# Tuning an antibody Fv against an archaeal tetraphosphatase

The target is an archaeal asymmetrical bis(5'-nucleosyl)-tetraphosphatase, or possibly one domain of it. The binder is an antibody Fv, with residues numbered sequentially along each chain. Every structure and binding effect here comes from computation, not experiment.

Target sequence: MVYGSEKILRCEKSCGAIVYRIEKEEIHILLVQMNRGHWSFPKGNIKRSETEDQTALRELKEETNLEIEIFDGFKQPVSFLSETNTLKDVIYILAKPKSLIIHRQETEIRSIHWFKFEEALDILTYDKDNEILKKALLRINDIQRIL

Starting design: VH: DVQLQESGPSLVKPSQTLSLTCSVTGDSRGNVPWSWIRKFPGNRLEYMGYVPSPENKNYNPSLKSRISITRDTSKNQYYLDLNSVTTEDTATYYCANRTMSYWGQGTLVTVSA VL: DIVLTQSPATLSVTPGNSVSLSCRASQSVGSFLHWYQQKSHESPRLLIKAASTLMSGIPSRFSGSGSGTDFTLSINSVETEDFGMYFCQQYLSTPYTFGGGTKLEIK

A model of the two together, with the target as the first chain:
């Protein structure tokens, strides 16, 4: 199996969440810094018996200790090829935290931080995450206009 | 706070490679990508690209096979190489953050025989 | 590529009067548009981020409006220090692109 001109050695499917909250009328986005140094949204591999939503809930709890409430109507797929020729398919959902108490999973996560939206755009390591966050802004604005 | 300083030669001959360095100080975040932009004599600005990792290169298609952006994270230095330059590559070169809300001072490079 | 068209190319104004500078995108960029000022021999200075957010340290006579494809930078009561080049720039999608600029000059 090939992806573009590259030979695929492995395939992985993951689910994660764009988690936002409003503080003093500014959107804040939860990002994690992996131990390897890159910044991304929290995510992890889908288990055989899980839905995408169940995976996001479990991974957020495991990586950050956050419980989240998922917003319907936003699921963003992204695919990319890793350094080890693994095809990674990721689904991001949109959510808000139910609580603000964070404990990082030290074996995988170097840092967890709430960034203001524009700072998150600057910090995210990968272009595809950056693009997905811009799409999330439209949905966040729609949600906040109704609430 | 974050400081960006461009450095390199001010004069390059046609067909040579233009090589510039962006030195970054005061940024404790680590592994944050920095962009290159250039301004031509006619006040036209052009985004050149950035590279957050070796496998995730984001180059302006107009520069495609001529551009290479690399880094030395131990020195917080980011390098621009532009191959096979012509006089049309004469410009002021800047480094900046990804969203280009913060820019270095710029360095003028003239390409002349 | 998303093309940004700025108009007018040159705008002559007497200090004290107000002006508006236009930036039109070839396709929607949402609110992902910056406005810069650049004076001779200086780096671009960010005035307005995200279409309408005034940067800290920028005089309140500057404001930005618009979304999608049509954007406006307004300067109320232009001062002599405001003369120079003004650029819009989209950061919705790569390659990020700039407008051709508007030169603001004394009438």
């Amino acid at each position: 199996m090939v992806y573009g001109s590259e030979k695929i050695l492995r395939c992985e499917k993951s689910c994660g969440a764009i988690v936002y909250r409003i503080e003093k009328e500014e959107i804040h986005i939860l990002l994690v810094q992996m131990n390897r140094g890159h910044w991304s949204f929290p995510k992890g591999n889908i288990k055989r018996s899980e839905t995408e939503d169940q995976t996001a809930l479990r991974e957020l709890k495991e990586e950050t200790n956050l419980e989240i409430e998922i917003f319907d109507g936003f699921k963003q797929p992204v695919s990319f090829l890793s350094e080890t020729n693994t095809l990674k398919d990721v689904i991001y959902i949109l959510a808000k935290p139910k609580s603000l108490i964070i404990h990082r999973q030290e074996t995988e996560i170097r840092s967890i931080h709430w960034f203001k939206f524009e700072e998150a755009l600057d910090i995210l390591t990968y272009d595809k995450d950056n693009e997905i966050l811009k799409k999330a802004l439209l949905r966040i604005n729609d949600i906040q206009r109704i609430l | 706070d974050v400081q960006l300083q461009e450095s390199g030669p001010s004069l390059v001959k046609p067909s040579q490679t233009l090589s510039l360095t962006c030195s970054v100080t005061g940024d404790s975040r680590g592994n944050v990508p920095w962009s290159w932009i250039r301004k031509f004599p006619g006040n036209r600005l052009e985004y050149m690209g950035y590279v957050p990792s070796p496998e995730n290169k984001n180059y302006n298609p107009s520069l495609k096979s001529r551009i290479s952006i690399t880094r030395d994270t131990s020195k917080n230095q980011y390098y621009l190489d532009l191959n096979s330059v012509t006089t049309e590559d004469t410009a002021t070169y800047y480094c900046a953050n990804r969203t280009m809300s913060y820019w270095g001072q710029g360095t003028l490079v003239t390409v002349s025989a | 590529d998303i093309v940004l068209t700025q108009s007018p190319a040159t705008l002559s104004v007497t200090p004290g009067n107000s002006v508006s500078l236009s930036c039109r995108a070839s396709q929607s960029v949402g609110s992902f548009l910056h406005w810069y000022q650049q004076k001779s021999h200086e780096s671009p200075r960010l005035l307005i981020k995200a279409a309408s957010t005034l940067m800290s340290g920028i005089p309140s006579r500057f404001s930005g409006s618009g979304s999608g494809t049509d954007f406006t930078l307004s300067i109320n009561s232009v001062e002599t220090e405001d003369f120079g080049m003004y650029f819009c720039q989209q950061y919705l999608s790569t390659p990020y692109t700039f407008g051709g600029g508007t030169k603001l000059e004394i009438k």

The Fv sits on a mostly helical patch of the target. Heavy-chain CDR-H3 meets target L121, D122, L124 and N130, while CDR-H2 reaches the loop at T125 and Y126 and neighbouring D127. Light-chain F32 rests against target F117, L121, K134 and L137, and CDR-L3 hydrogen-bonds to target E118 and K134.

Each mutant is built on the running best and compared with it.

## 1. Light-chain Y to H at position 91

Light-chain Y91, in CDR-L3, packs against and hydrogen-bonds to target E118, while its backbone bonds to target K134. The histidine mutant's predicted engagement with the target fades sharply.

No reliable binding pose emerges. The shorter ring may fail to reach E118 as tyrosine does. Y91 stays.

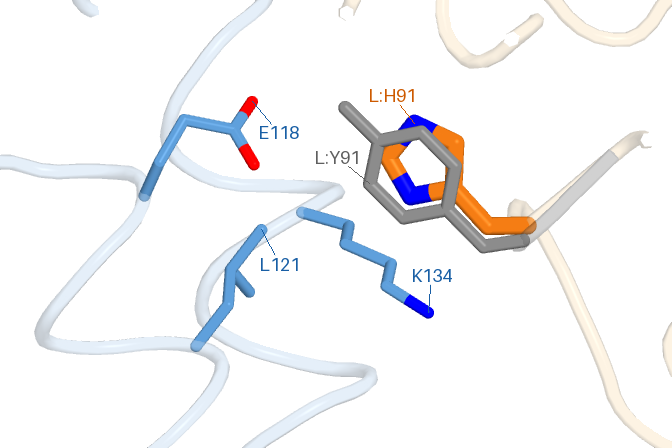
Light-chain Y to H at position 91, overlaid on the earlier pose, with the old side chain gray, the new one orange and target E118, L121 and K134 blue. These views use one predicted model apiece and draw its polar contacts as dashes; the text counts only contacts that most of the models share.

## 2. Light-chain Y to S at position 91

Serine keeps a hydroxyl but removes the ring that lies against target E118. According to the structural model, this decreases binding.

The backbone bond to K134 survives, but this position loses E118, and heavy-chain N58 loses its bond to target D127. New contacts, including light-chain K49 against E118, apparently do not compensate. Both mutants suggest that tyrosine's reach matters, so it stays.

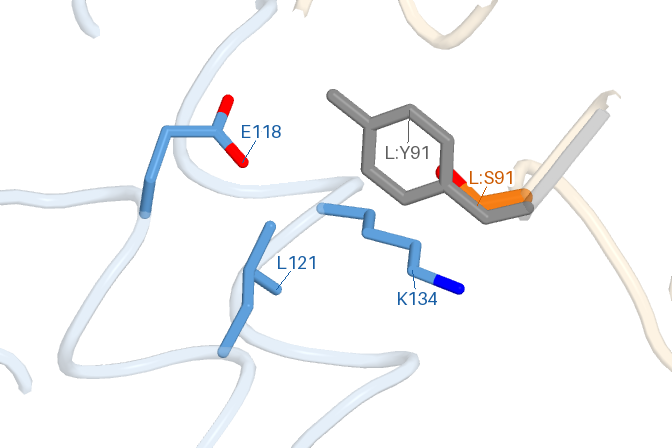
Light-chain Y to S at position 91, with target E118, L121 and K134.

## 3. Light-chain S to K at position 93

Light-chain S93, in CDR-L3, only grazes target K134. The predicted effect of lysine is unfavorable for binding.

It finds no stable partner, and its positive charge may be unwelcome near K134. Serine is retained.

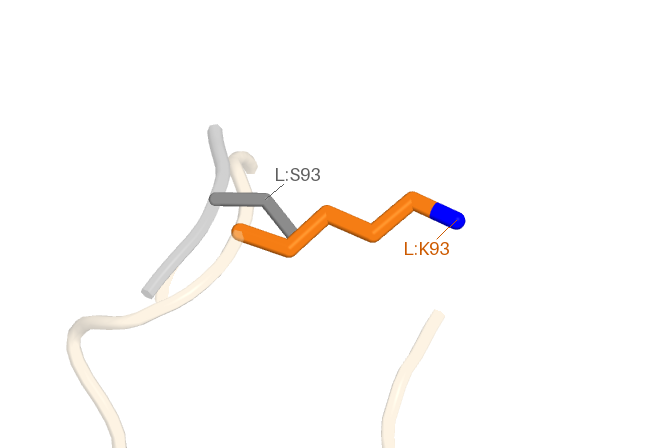
Light-chain S to K at position 93, with no target residue near enough to draw.

## 4. Light-chain L to D at position 92

Light-chain L92, also in CDR-L3, bonds to target K134 through its backbone. The aspartate mutant's engagement is expected to remain about steady.

The backbone bond persists, but no salt bridge to K134 appears despite the complementary charge. Leucine remains in the running best.

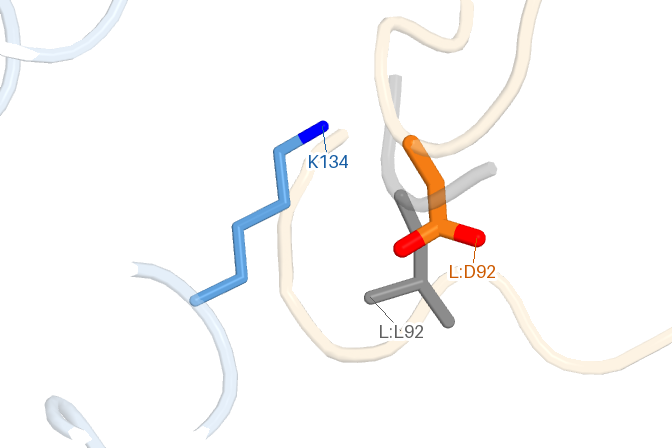
Light-chain L to D at position 92, with target K134.

## 5. Light-chain L to M at position 92

Methionine replaces the same branched leucine beside target K134 with a flexible, unbranched side chain. In the model, binding increases.

The only contact is still the backbone bond, so the contacts do not explain the gain. M92 joins the running best.

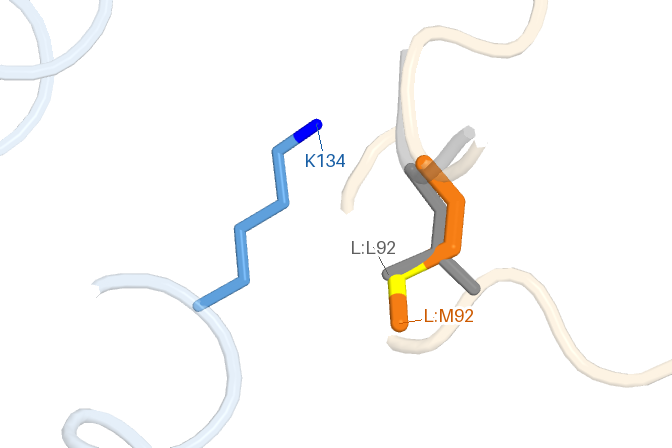
Light-chain L to M at position 92, with target K134.

## 6. Heavy-chain R to M at position 98

Heavy-chain R98, in CDR-H3, now packs against target D122 and N130, bonds to the L124 backbone and forms a salt bridge with D127. Methionine is predicted to be roughly neutral for binding.

It keeps only D122, through packing and a backbone hydrogen bond. Arginine's polar contacts may barely repay the cost of shedding water. R98 is kept.

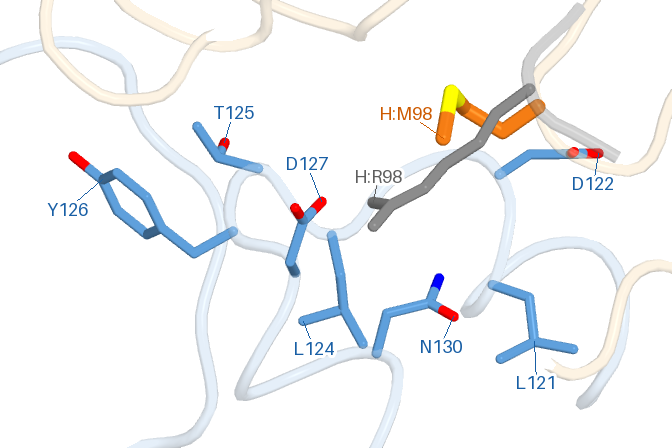
Heavy-chain R to M at position 98, with target residues including D122, L124, D127 and N130.

## 7. Heavy-chain T to W at position 99

Heavy-chain T99, in CDR-H3, lies against target L121 and D122, bonding to D122 through both backbone and side chain. Modelled engagement fades with tryptophan.

The pose shifts. W99 still bonds to D122 but packs against N130 and K134, and light-chain M92 gains packing. Meanwhile, heavy-chain R29, N31 and Y50 lose contacts with target I123, G37 and D127, respectively. The large ring probably cannot fit without displacing the Fv. Threonine stays.

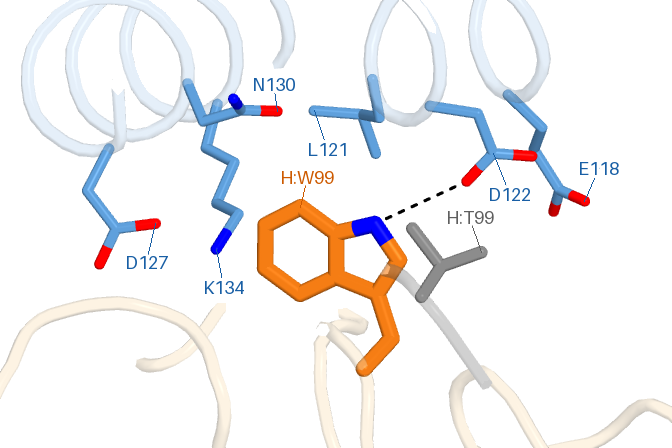
Heavy-chain T to W at position 99, with target residues including L121, D122, N130 and K134.

## 8. Light-chain S to W at position 31

Light-chain S31, in CDR-L1, just brushes target L137. According to the model, tryptophan leaves binding about the same.

The ring covers target F117, L137, L138, N141 and L147, and light-chain K49 gains a salt bridge to E118. However, light-chain F32 loses F117, and heavy-chain R98 loses its D127 salt bridge and N130 packing. Gains and losses plausibly cancel, and serine is retained.

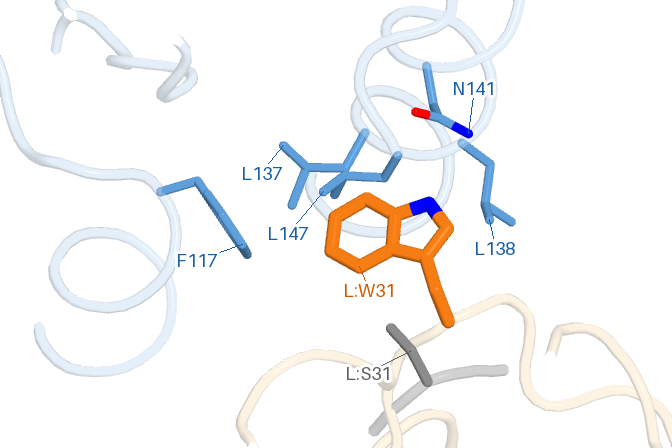
Light-chain S to W at position 31, with target F117, L137, L138, N141 and L147.

## 9. Heavy-chain N to I at position 31

Heavy-chain N31, in CDR-H1, rests on target G37 and hydrogen-bonds to its backbone. The computed effect of isoleucine is about neutral.

It cannot form that side-chain bond and only skims target G37, W39 and I123, suggesting that the bond contributes little. N31 stays.

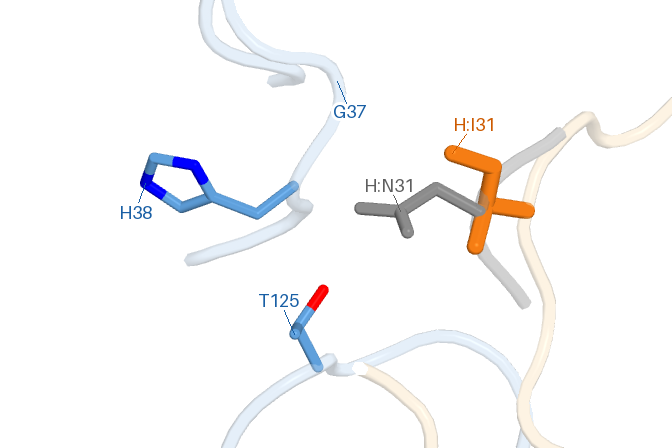
Heavy-chain N to I at position 31, with target G37, H38 and T125.

## 10. Heavy-chain V to N at position 32

Heavy-chain V32, in CDR-H1, lightly touches target D122 and I123. Predicted engagement weakens with asparagine.

Only a faint D122 contact remains. A polar amide is probably a poor neighbour for hydrophobic I123. Valine is kept.

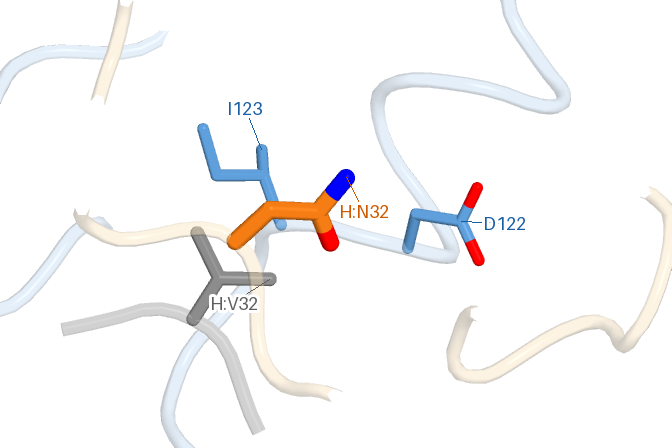
Heavy-chain V to N at position 32, with target D122 and I123.

## 11. Light-chain M to E at position 92

Light-chain M92 meets target K134 through its backbone alone. The model indicates that glutamate decreases binding.

The backbone bond holds, and heavy-chain V32 gains packing on target I123, so the contacts leave the decline unexplained. Like aspartate, glutamate forms no salt bridge with K134. M92 stays.

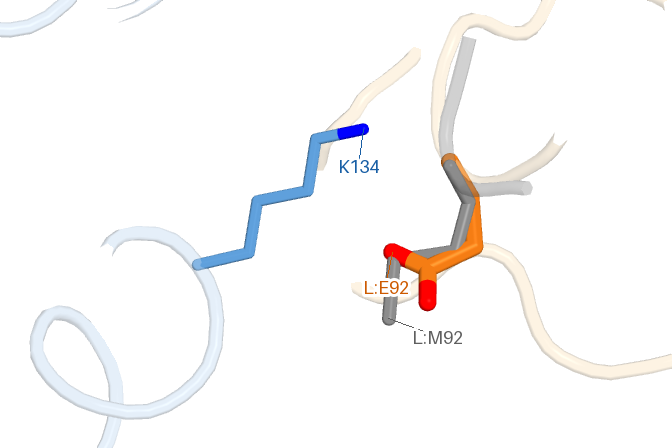
Light-chain M to E at position 92, with target K134.

## 12. Heavy-chain Y to H at position 50

Heavy-chain Y50, in CDR-H2, hydrogen-bonds to target D127. The predicted effect of histidine is favorable.

The bond is preserved. Heavy-chain V32 and P33 now pack against target I123, and heavy-chain P54 against Y126, while heavy-chain E55 is no longer close to the like-charged target E83. The smaller ring may let these loops settle more snugly. H50 enters the running best.

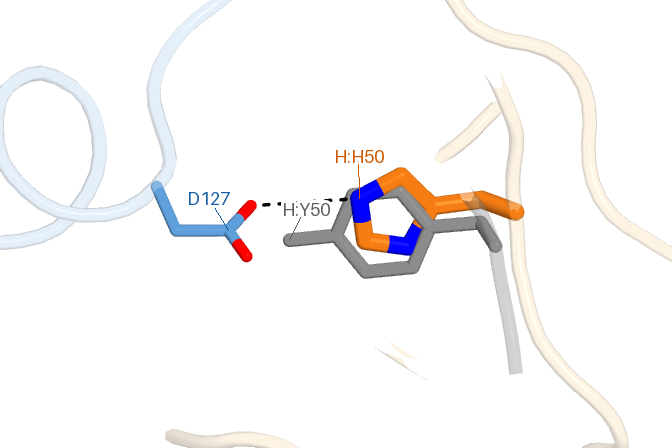
Heavy-chain Y to H at position 50, with target D127.

## 13. Light-chain M to L at position 92

This substitution restores the original leucine where methionine's backbone bonds to target K134. Engagement is expected to hold roughly steady.

That bond remains. Heavy-chain R98 gains bonds to the target L121 and T125 backbones but loses D122 packing, and heavy-chain G30 loses a bond to target W39. Methionine's earlier advantage may therefore be modest or depend on context. It stays in the running best.

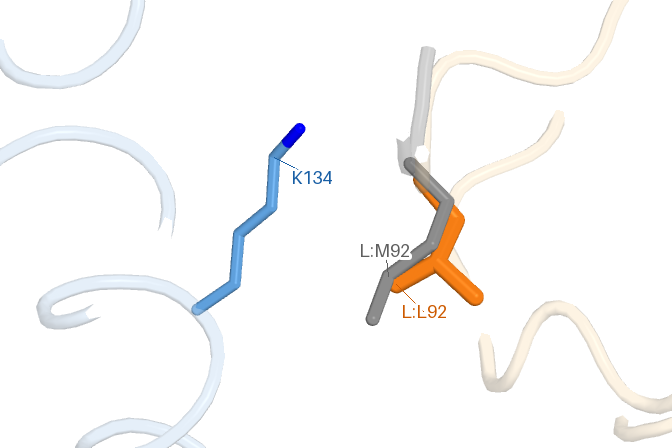
Light-chain M to L at position 92, with target K134.

## 14. Heavy-chain V to F at position 32

Heavy-chain V32 now packs against target I123. In the structural model, phenylalanine reduces binding.

It also packs on I123, but heavy-chain R29 loses that contact and heavy-chain G30 loses its bond to target W39. The ring probably crowds its own loop. Taken with the asparagine result, this suggests a site for a compact nonpolar residue. Valine stays.

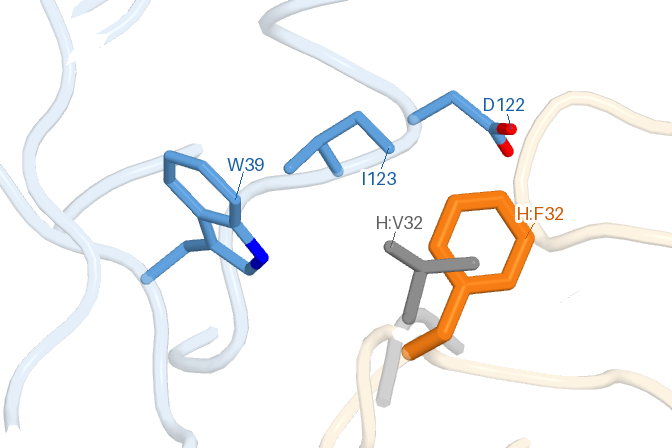
Heavy-chain V to F at position 32, with target W39, D122 and I123.

## 15. Heavy-chain R to K at position 98

Heavy-chain R98 packs against target D122, D127 and N130, with a bond to the L124 backbone and a salt bridge to D127. Lysine is predicted to favor binding.

It preserves the salt bridge, the L124 bond and the D122 packing, and it hydrogen-bonds to N130. Since methionine roughly matched arginine, charge alone is unlikely to be the reason. Lysine's compact ammonium group may simply fit these polar partners better. K98 is carried forward.

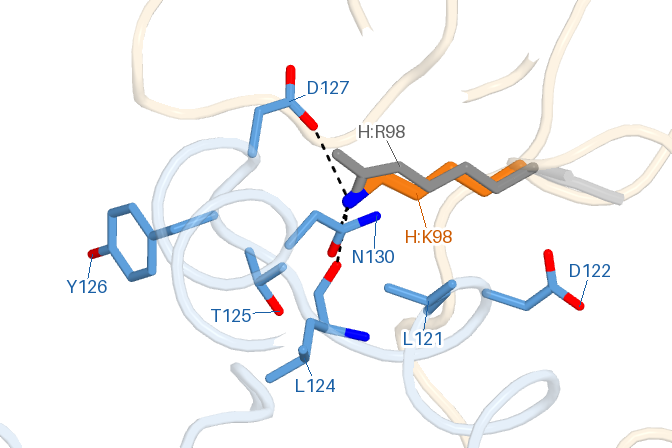
Heavy-chain R to K at position 98, with target residues including D122, L124, D127 and N130.

## What the predictions favor

The best design combines light-chain M92 with heavy-chain H50 and K98. It has a confidently modelled interface and is predicted to bind far better than the start.

Final design: VH: DVQLQESGPSLVKPSQTLSLTCSVTGDSRGNVPWSWIRKFPGNRLEYMGHVPSPENKNYNPSLKSRISITRDTSKNQYYLDLNSVTTEDTATYYCANKTMSYWGQGTLVTVSA VL: DIVLTQSPATLSVTPGNSVSLSCRASQSVGSFLHWYQQKSHESPRLLIKAASTLMSGIPSRFSGSGSGTDFTLSINSVETEDFGMYFCQQYMSTPYTFGGGTKLEIK

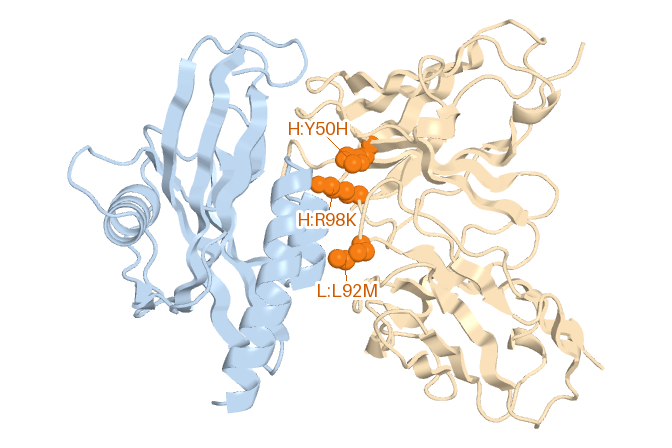
The final complex, with the target pale blue, the binder pale orange and the side chains that differ from the start as orange spheres.

In the heavy chain, the predictions favor hydrogen-bond donors around target D122 and D127: N97 and a small T99 at the former, H50 at the latter, and K98 reaching both. Compact, nonpolar V32 suits target I123.

In the light chain, they favor tyrosine at position 91 against target E118, with F32, never varied, covering the hydrophobic patch at F117, L121 and L137. Position 92 bonds through its backbone and takes methionine or leucine.

The models argue against shortening light-chain Y91, placing glutamate at light-chain 92 or lysine at 93, adding large rings at heavy-chain 32 or 99, and making heavy-chain 32 polar. Extra packing brings no predicted benefit in these mutants when it costs contacts already in place.